The target is a DUF5659 domain-containing protein from the bacterial candidate phyla: MDQNKYATTSLALAAAIQLASKSKLLAVEKISSKQSSFVFTETPDLPEIVEKFFKKELLLDAFSYFETLRYIKARLYQEGSEDHG

The starting binder is a nanobody, numbered sequentially along its chain: EVQLVESGGGLVEAGGSLRLSCVASGLDFSIYSMAWFRQVPGQEREFVSHITSYGGTTYYADSVKGRFTISRDNAKNAMYLQMNELKPDDTAVYYCAAGLGNSYYYSDEEEYNFWGQGTQVTVSS

Predicted complex (target, then binder):
Amino acid sequence: MDQNKYATTSLALAAAIQLASKSKLLAVEKISSKQSSFVFTETPDLPEIVEKFFKKELLLDAFSYFETLRYIKARLYQEGSEDHG
Amino acid sequence: EVQLVESGGGLVEAGGSLRLSCVASGLDFSIYSMAWFRQVPGQEREFVSHITSYGGTTYYADSVKGRFTISRDNAKNAMYLQMNELKPDDTAVYYCAAGLGNSYYYSDEEEYNFWGQGTQVTVSS
């Protein structure tokens, strides 16, 4: 609680957070040669979204979720939070 | 430097049509969702329409549904708004906006990182 950030290594959860919450993806940080962490702003709505995701109660539009997964994957290849505009 | 440049505004009679364009430079257009907002002087900006980065999903404010169509051409770094059956209430400065990723909060101004200078649309009765 406490750092104004929420991090996850889960691609699926990151896409759910991006689509369904007011949180913003701040950075994609390498943890190891094979794993990255998605770092989001901590927002008041985030705990509920994360809880629903793990309880399998988070209902999302399937196509929107797919498009958001593509965005999250694209951020992996662009080295974290930097974009060139 | 990131630039968003709107064009296509003008004066049109009620019932007429206009097509707005927004051309982007200085960013990787393919990872940005795009939106149109509009503003009447002295009022808050109003959400008009949103299109996701891959163009698979579009959203519209209730006041424009069925009359306006948003589209994009990622090869040209361009987004468009086809505006049909225009009404005097559509008179406003129209702004294009770009935000990273897709979000259900697409109607909030805070979702967008870059904004154009605006183009005036005036609908006379």
């Amino acid at each position: 609680m406490d750092q104004n950030k929420y991090a996850t290594t889960s691609l699926a959860l990151a896409a759910a957070i991006q689509l369904a919450s007011k949180s913003k993806l701040l950075a994609v940080e390498k943890i190891s040669s094979k794993q990255s962490s998605f770092v989001f702003t901590e927002t008041p709505d985030l705990p509920e979204i994360v809880e629903k995701f793990f309880k399998k109660e988070l209902l999302l539009d399937a196509f929107s979720y797919f498009e958001t997964l593509r965005y999250i994957k694209a951020r992996l290849y662009q080295e974290g939070s930097e974009d060139h505009g | 430097e990131v630039q968003l440049v709107e064009s296509g505004g003008g004066l049109v009679e009620a019932g007429g049509s206009l097509r707005l364009s927004c051309v982007a430079s200085g960013l990787d257009f393919s990872i940005y969702s795009m939106a149109w907002f509009r503003q009447v002087p002295g009022q808050e900006r109003e959400f008009v329409s949103h299109i996701t980065s891959y163009g698979g999903t579009t959203y519209y404010a209730d006041s424009v549904k069925g009359r306006f169509t948003i589209s994009r051409d990622n090869a040209k770094n361009a987004m468009y708004l086809q505006m049909n059956e225009l009404k005097p209430d559509d008179t406003a400065v129209y702004y294009c906006a770009a935000g990273l990723g897709n979000s259900y909060y697409y109607s909030d101004e805070e979702e967008y990182n870059f904004w154009g200078q605006g183009t005036q649309v005036t609908v006379s009765s």

All structures, and the effect of every sequence change, are computed predictions rather than measurements.

Q: The binder's S53, in CDR2, has no lasting contact with the target. Is predicted binding diminished in the S53M mutant?

A: No, it is enhanced, and this mutant becomes the template, the design on which further replacements are made. M53 lies against target E67 and Y71, and its backbone hydrogen bonds to E67. The backbone of binder Y54 also gains a bond to E67, while binder T57 trades E67 for target D61 and S64. The longer, nonpolar side chain probably reaches helix surface that serine leaves uncovered.

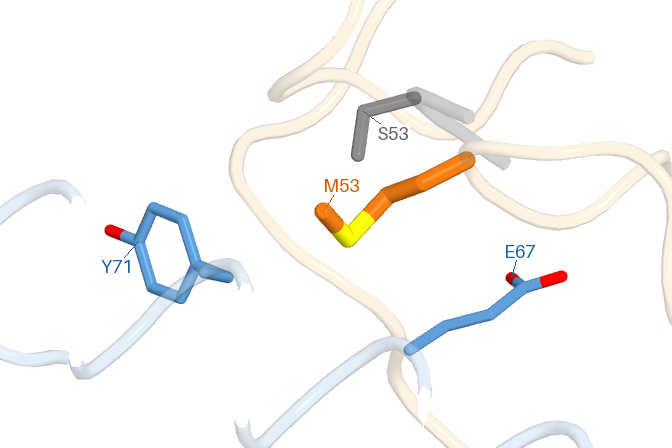
S53M beside target E67 and Y71, with the old side chain gray, the new one orange and target residues blue. These views use one predicted model apiece and draw its polar contacts as dashes; the text goes by what most predictions agree on, which may be fewer bonds.

Q: In CDR2, Y54 rests on target E67 and R70, and G55 grazes E67. In CDR3, Y105 covers target S21 and K22. Assume Y54W, G55A and Y105R are introduced. Is binding predicted to drop?

A: Yes, sharply, and the template stays. The mutant cannot be placed reliably on the target, so there are no new contacts to interpret. A bulkier ring, a less flexible turn or a positive charge near target K22 could each be responsible.

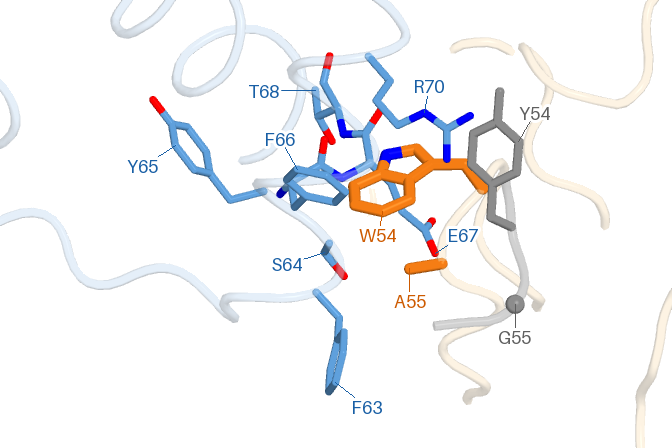
Y54W and G55A laid onto the template's pose, beside target residues F63 through T68 and R70.

Q: I31 in CDR1 and L100 in CDR3 both lean on target Y71. The backbones of binder G56 and L100 hydrogen bond to target E67 and Q18, respectively. Could I31L, G56S and L100S give the binder a tighter hold?

A: Yes, a tighter hold is predicted, and all three enter the template. L31 still meets Y71. Both serines keep the backbone bonds, while S56 adds another hydrogen bond to E67 and fits against target F63 and E67, and S100 hydrogen bonds to Y71. A few contacts disappear, including M53's packing against E67. Small hydroxyl groups may suit these partly polar sites, though no single replacement can be credited.

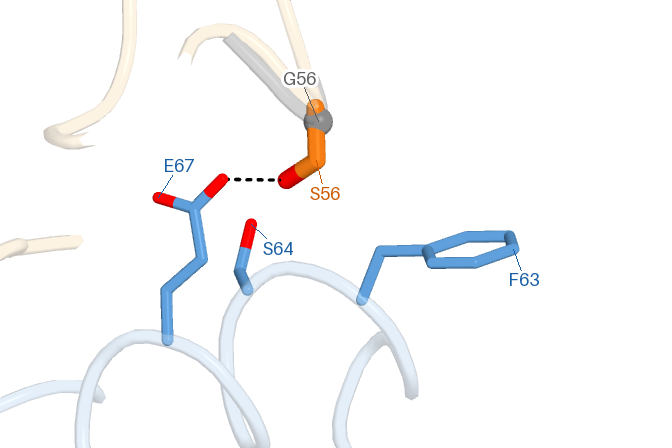
G56S with target F63, S64 and E67.

Q: In the template, D28 of CDR1 has no stable partner, L31 touches target Y71, and S100 bonds to target Q18 and Y71. Do D28E, L31K and S100T make this binder stickier?

A: No, it is predicted to be far less sticky. E28 remains unengaged, K31 leaves Y71 to hydrogen bond with target Q78, and T100 keeps the Q18 bond but rests on Y71 without bonding to it. Disturbing two contacts with the same tyrosine is a plausible cause.

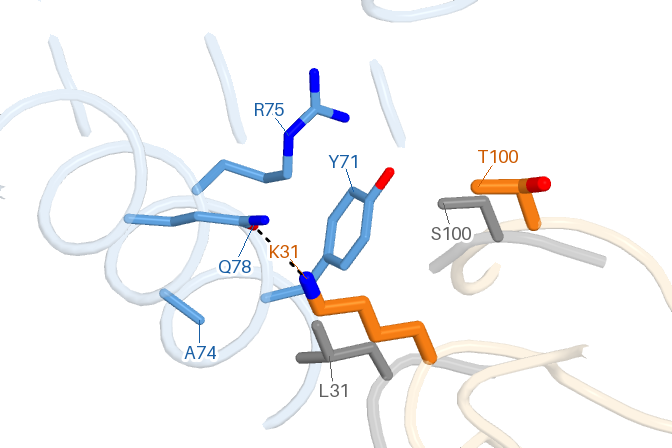
S100T and L31K with target Y71, A74, R75 and Q78.

Q: Binder L31 sits on target Y71, T57 in CDR2 hydrogen bonds to target S64, and S103 in CDR3 skims target Q18, L19 and S21. Is the combined effect of L31P, T57V and S103R on predicted affinity enhancing, neutral or detrimental?

A: Strongly detrimental. The binder shifts, with P31 against target R70 and A74, R103 bonded to the L19 backbone, and V57 without a steady partner. Binder T52 and M53 lose their bonds to target E67, and M53 leaves Y71. Proline's rigidity, the missing hydroxyl or arginine's bulk might each unseat CDR2.

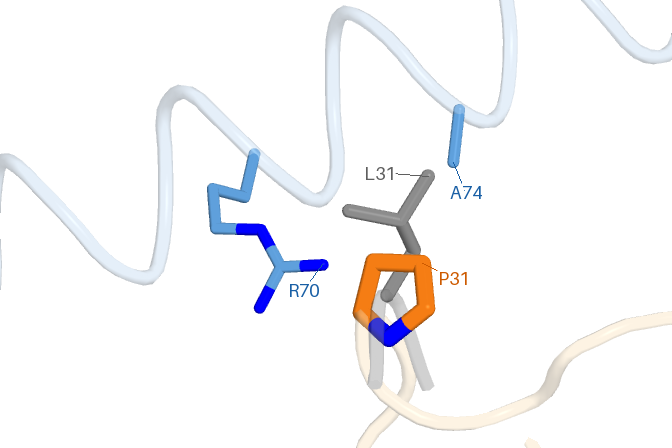
L31P with target R70 and A74, the old binder laid onto the new pose.

Q: Binder S56 engages target F63 and E67, S100 bonds to target Q18 and Y71, and S103 makes only glancing contact. Is predicted binding diminished in the mutant carrying S56G, S100L and S103T?

A: No, it is about the same, and the template is kept. G56 retains only its backbone bond to E67, L100 keeps the Q18 bond and lies against target Y71 and H84, and T103 stays peripheral. Binder T57 and N102 gain bonds to target D61 and S64, respectively. These gains may offset the lost serine contacts, so neither serine seems indispensable.

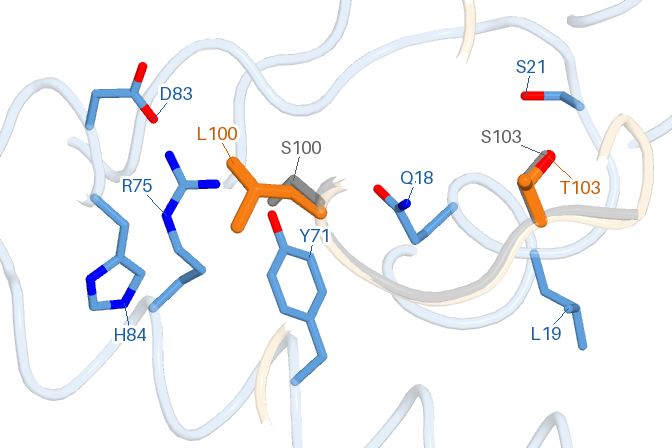
S100L and S103T with target Q18, L19, S21, Y71, R75, D83 and H84.

Q: G101 in CDR3 brushes target Q18 and Y71, while binder S56 meets F63 and E67, and binder Y105 covers S21 and K22. Assume S56G, G101L and Y105G are introduced. Is binding predicted to drop?

A: Yes, steeply, and no dependable arrangement of the complex emerges. Glycine at 56 is tolerated in earlier designs, so suspicion falls on CDR3. Leucine may not fit at 101, and glycine at 105 removes the ring that covers the target loop.

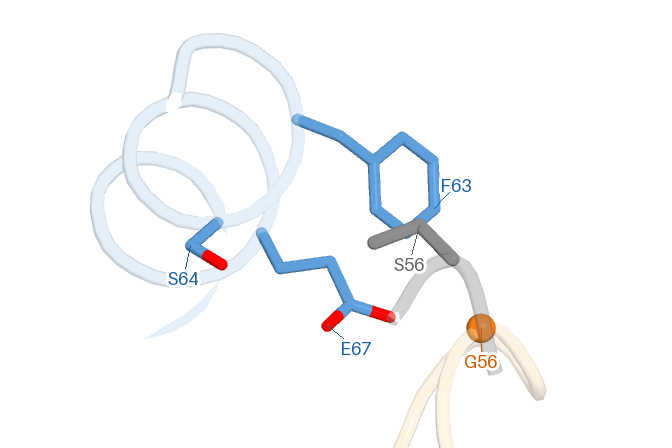
S56G with target F63, S64 and E67.

Q: Binder Y54 lies along target E67 and R70, G101 lightly contacts target Q18 and Y71, and E111 in CDR3 forms a salt bridge with target K24. Could Y54F, G101D and E111Y tighten the binder's hold?

A: No, the predicted hold is much looser, and the binder's position is uncertain. The mutant drops a hydroxyl, puts a charge in place of glycine and gives up a salt bridge. This result alone cannot separate those effects.

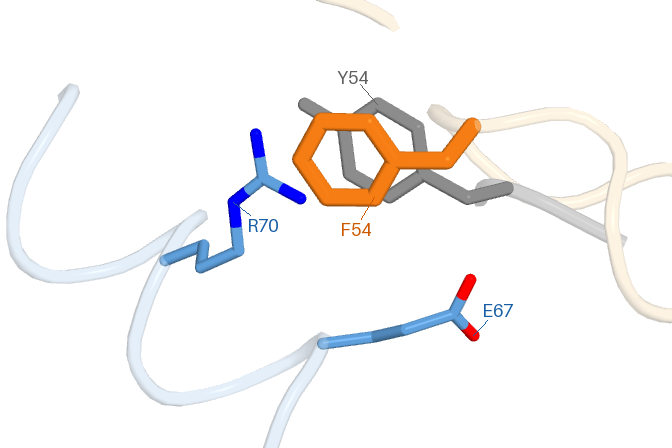
Y54F with target E67 and R70.

Q: Binder S56 nestles against target F63 and E67, bonding to E67 through both backbone and side chain. Does S56N alone make the binder stickier?

A: No, it is modelled as much less sticky. N56 still touches F63 and bonds to E67, but its backbone bond is gone. Binder T57 and N102 lose their bonds to target S64 and T68, although M53 and Y54 gain contacts. Since both glycine and serine are accommodated here, asparagine is probably too large to let the loop settle as before.

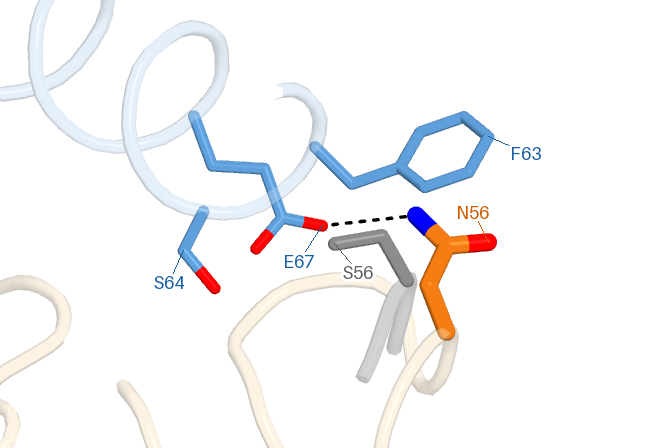
S56N with target F63, S64 and E67.

Q: Binder E111 pairs its negative charge with target K24. How should we classify E111Y by itself: enhancing, neutral or detrimental?

A: Neutral for predicted affinity, so the template keeps E111. Y111 only grazes target Q18 and K24, while the backbone of binder E110 picks up a hydrogen bond to K24. That bond may compensate, or the salt bridge may be worth little, as is common when water competes for both charges.

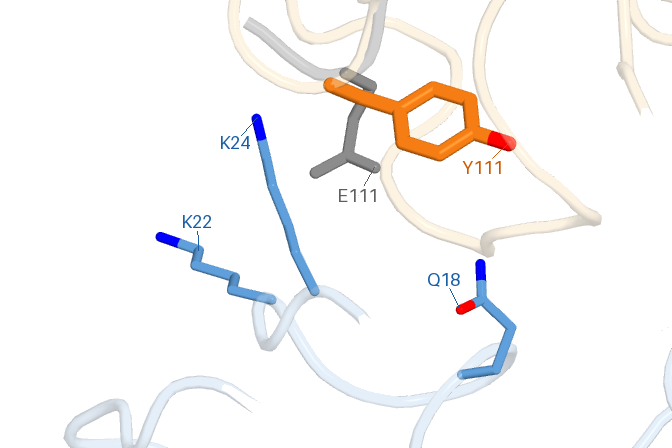
E111Y with target Q18, K22 and K24.

Q: The ring of binder Y54 spans target E67 and R70, and its backbone bonds to E67. Is predicted binding diminished in the Y54D mutant?

A: Yes, greatly, and no trustworthy complex is found. Aspartate could in principle pair with R70, but it also brings a negative charge close to E67. It likely suffers too from lacking a broad face to lay against the carbon chains of those residues.

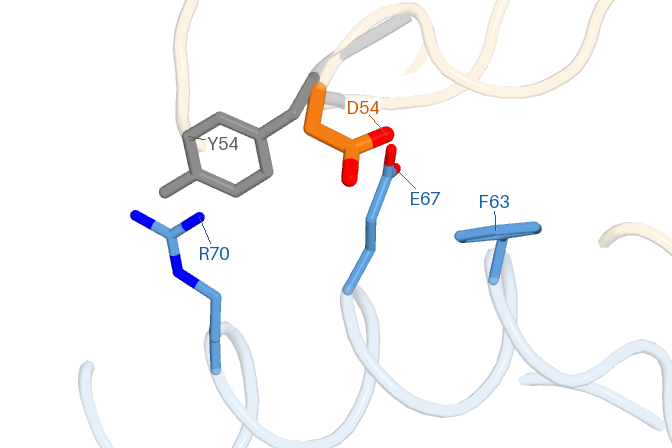
Y54D laid onto the template's pose, with target F63, E67 and R70.

Q: N102 in CDR3 hydrogen bonds to target E67 and T68, and through its backbone to target Q18. Assume N102L is introduced. Is binding predicted to drop?

A: Yes, by a wide margin. L102 rests against target L19 and S64 and makes none of those bonds. Binder L31 also leaves target Y71, and the backbones of M53 and Y54 release E67. Leucine's shape may fit this spot poorly, with effects that spread to the other loops.

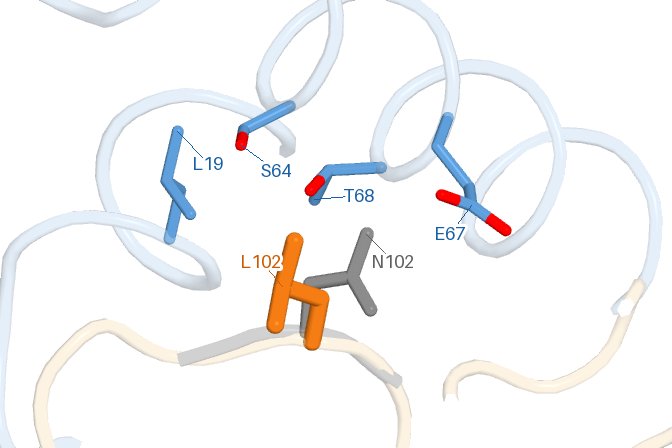
N102L with target L19, S64, E67 and T68.

Q: Consider binder Y54 again, with its ring against target E67 and R70. Could the small, uncharged replacement Y54S give a tighter hold?

A: No, a far looser hold is predicted. S54 hydrogen bonds to E67, but the ring's packing is lost, along with bonds to E67 from binder T52 and the backbones of M53 and S56. Because a neutral residue also fares badly, the missing ring probably explains much of the aspartate result as well.

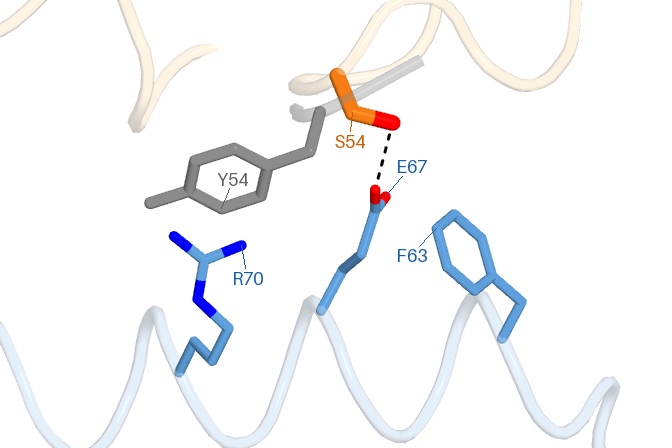
Y54S with target F63, E67 and R70.

Q: Along CDR3, N102 bonds to target Q18, E67 and T68, S103 skims Q18, L19 and S21, and Y105 lies over S21 and K22. Do N102S, S103T and Y105Q make the binder stickier?

A: No, it is expected to be far less sticky, with no well-defined placement on the target. T103 is tolerated in an earlier mutant, so the shorter side chain at 102 or the lost ring at 105 is the likelier cause.

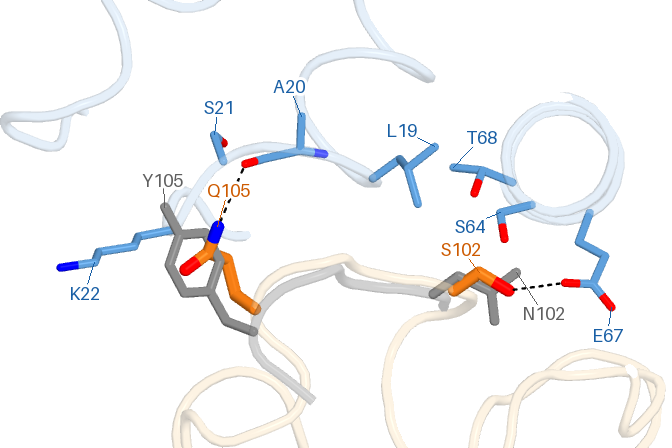
N102S and Y105Q with target L19, A20, S21, K22, S64, E67 and T68.

Q: T52 in CDR2 offers a hydrogen bond to target E67. Is the effect of T52Y on predicted affinity enhancing, neutral or detrimental?

A: Severely detrimental. Y52 presses against E67 without bonding to it. Binder M53 and Y54 lose their backbone bonds to that glutamate, and L31 loses target Y71. The large ring probably props the binder away from the helix, where compact threonine allows a close approach.

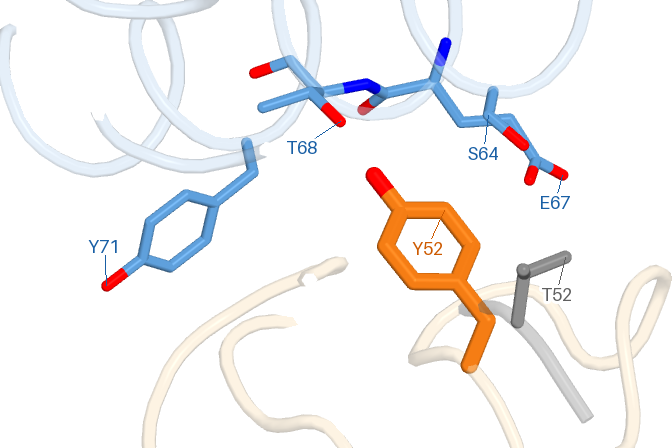
T52Y with target S64, E67, T68 and Y71.

Q: Binder G101 has only faint contact with target Q18 and Y71. Is predicted binding diminished when G101D is the sole replacement?

A: Yes, drastically, and the binder finds no reliable position. This replacement could therefore account for the earlier result with Y54F and E111Y. Glycine's sparse contacts do not explain such sensitivity. There may be no room for a side chain, or the loop may need glycine's backbone freedom, and either idea also fits the mutant containing G101L.

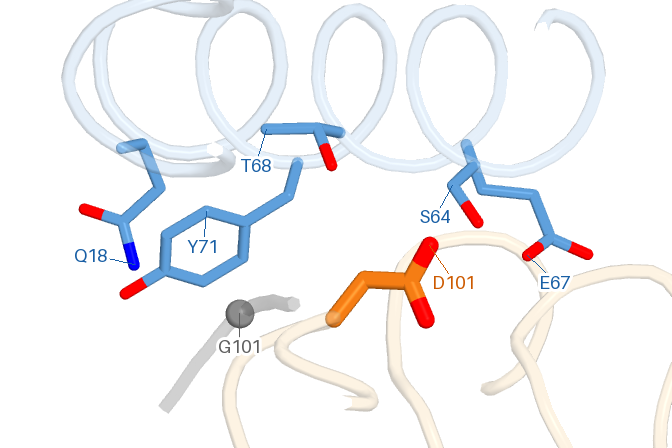
G101D with target Q18, S64, E67, T68 and Y71.

Q: Binder Y54 contacts target E67 and R70, N102 bonds to target Q18, E67 and T68, and E111 pairs with target K24. Assume Y54F, N102I and E111Y are introduced. Is binding predicted to drop?

A: No, it is predicted to rise, and this mutant becomes the template. F54 keeps a ring against E67 and R70. I102 lies against E67 and, unlike leucine, preserves the backbone bond to Q18. Y111 makes little contact, and the binder's E110 backbone again bonds to K24.

The gain comes despite lost hydrogen bonds to E67, including those from binder T52 and the backbones of M53 and S56. Isoleucine branches closer to the backbone than leucine and may fit this site better. E111Y is neutral alone, but neither Y54F nor N102I is tested singly, so the credit belongs to the combination.

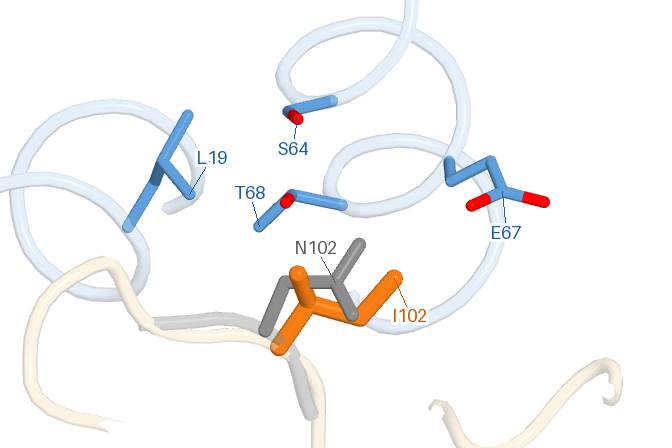
N102I with target L19, S64, E67 and T68.

This last template is the best design overall and is predicted to bind far better than the starting nanobody, with a confidently modelled interface. It carries I31L, S53M, Y54F, G56S, L100S, N102I and E111Y: EVQLVESGGGLVEAGGSLRLSCVASGLDFSLYSMAWFRQVPGQEREFVSHITMFGSTTYYADSVKGRFTISRDNAKNAMYLQMNELKPDDTAVYYCAAGSGISYYYSDEEYYNFWGQGTQVTVSS

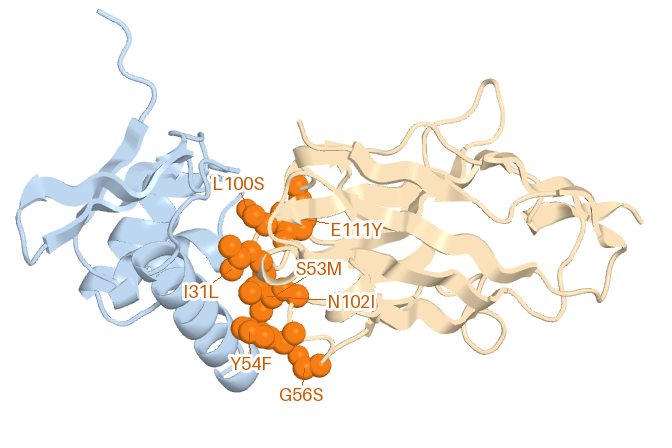
The final complex, with the target pale blue, the binder pale orange and side chains that differ from the start as orange spheres.

What, then, does this target want from a binder? The predictions favor close coverage of the helix bearing F63, E67, R70 and Y71. Target Y71 is met by nonpolar side chains at binder positions 31 and 53, with methionine at 53 the one improvement shown in isolation, and by serine at 100, where leucine can also serve. Around target E67, the favored binder residues are a phenylalanine or tyrosine ring at 54, a compact threonine at 52, and serine or glycine at 56. At 102, shape seems to matter more than polarity, since asparagine and isoleucine both preserve the backbone bond to target Q18.

A second patch is held by CDR3. Binder Y104, which is never replaced, lies against target L19, A20 and L60 and bonds to the backbones of L19 and D61. Binder Y105 covers target S21 and K22, and every mutant lacking it fares badly, though always alongside other replacements. The salt bridge from binder position 111 appears optional.

The predictions argue against bulk at 52, asparagine at 56, small polar residues at 54, leucine at 102 and giving up the glycine at 101. Less certainly, they also disfavor lysine or proline at 31. On the whole, they favor side chains that fit the surface closely, even at the cost of some hydrogen bonds.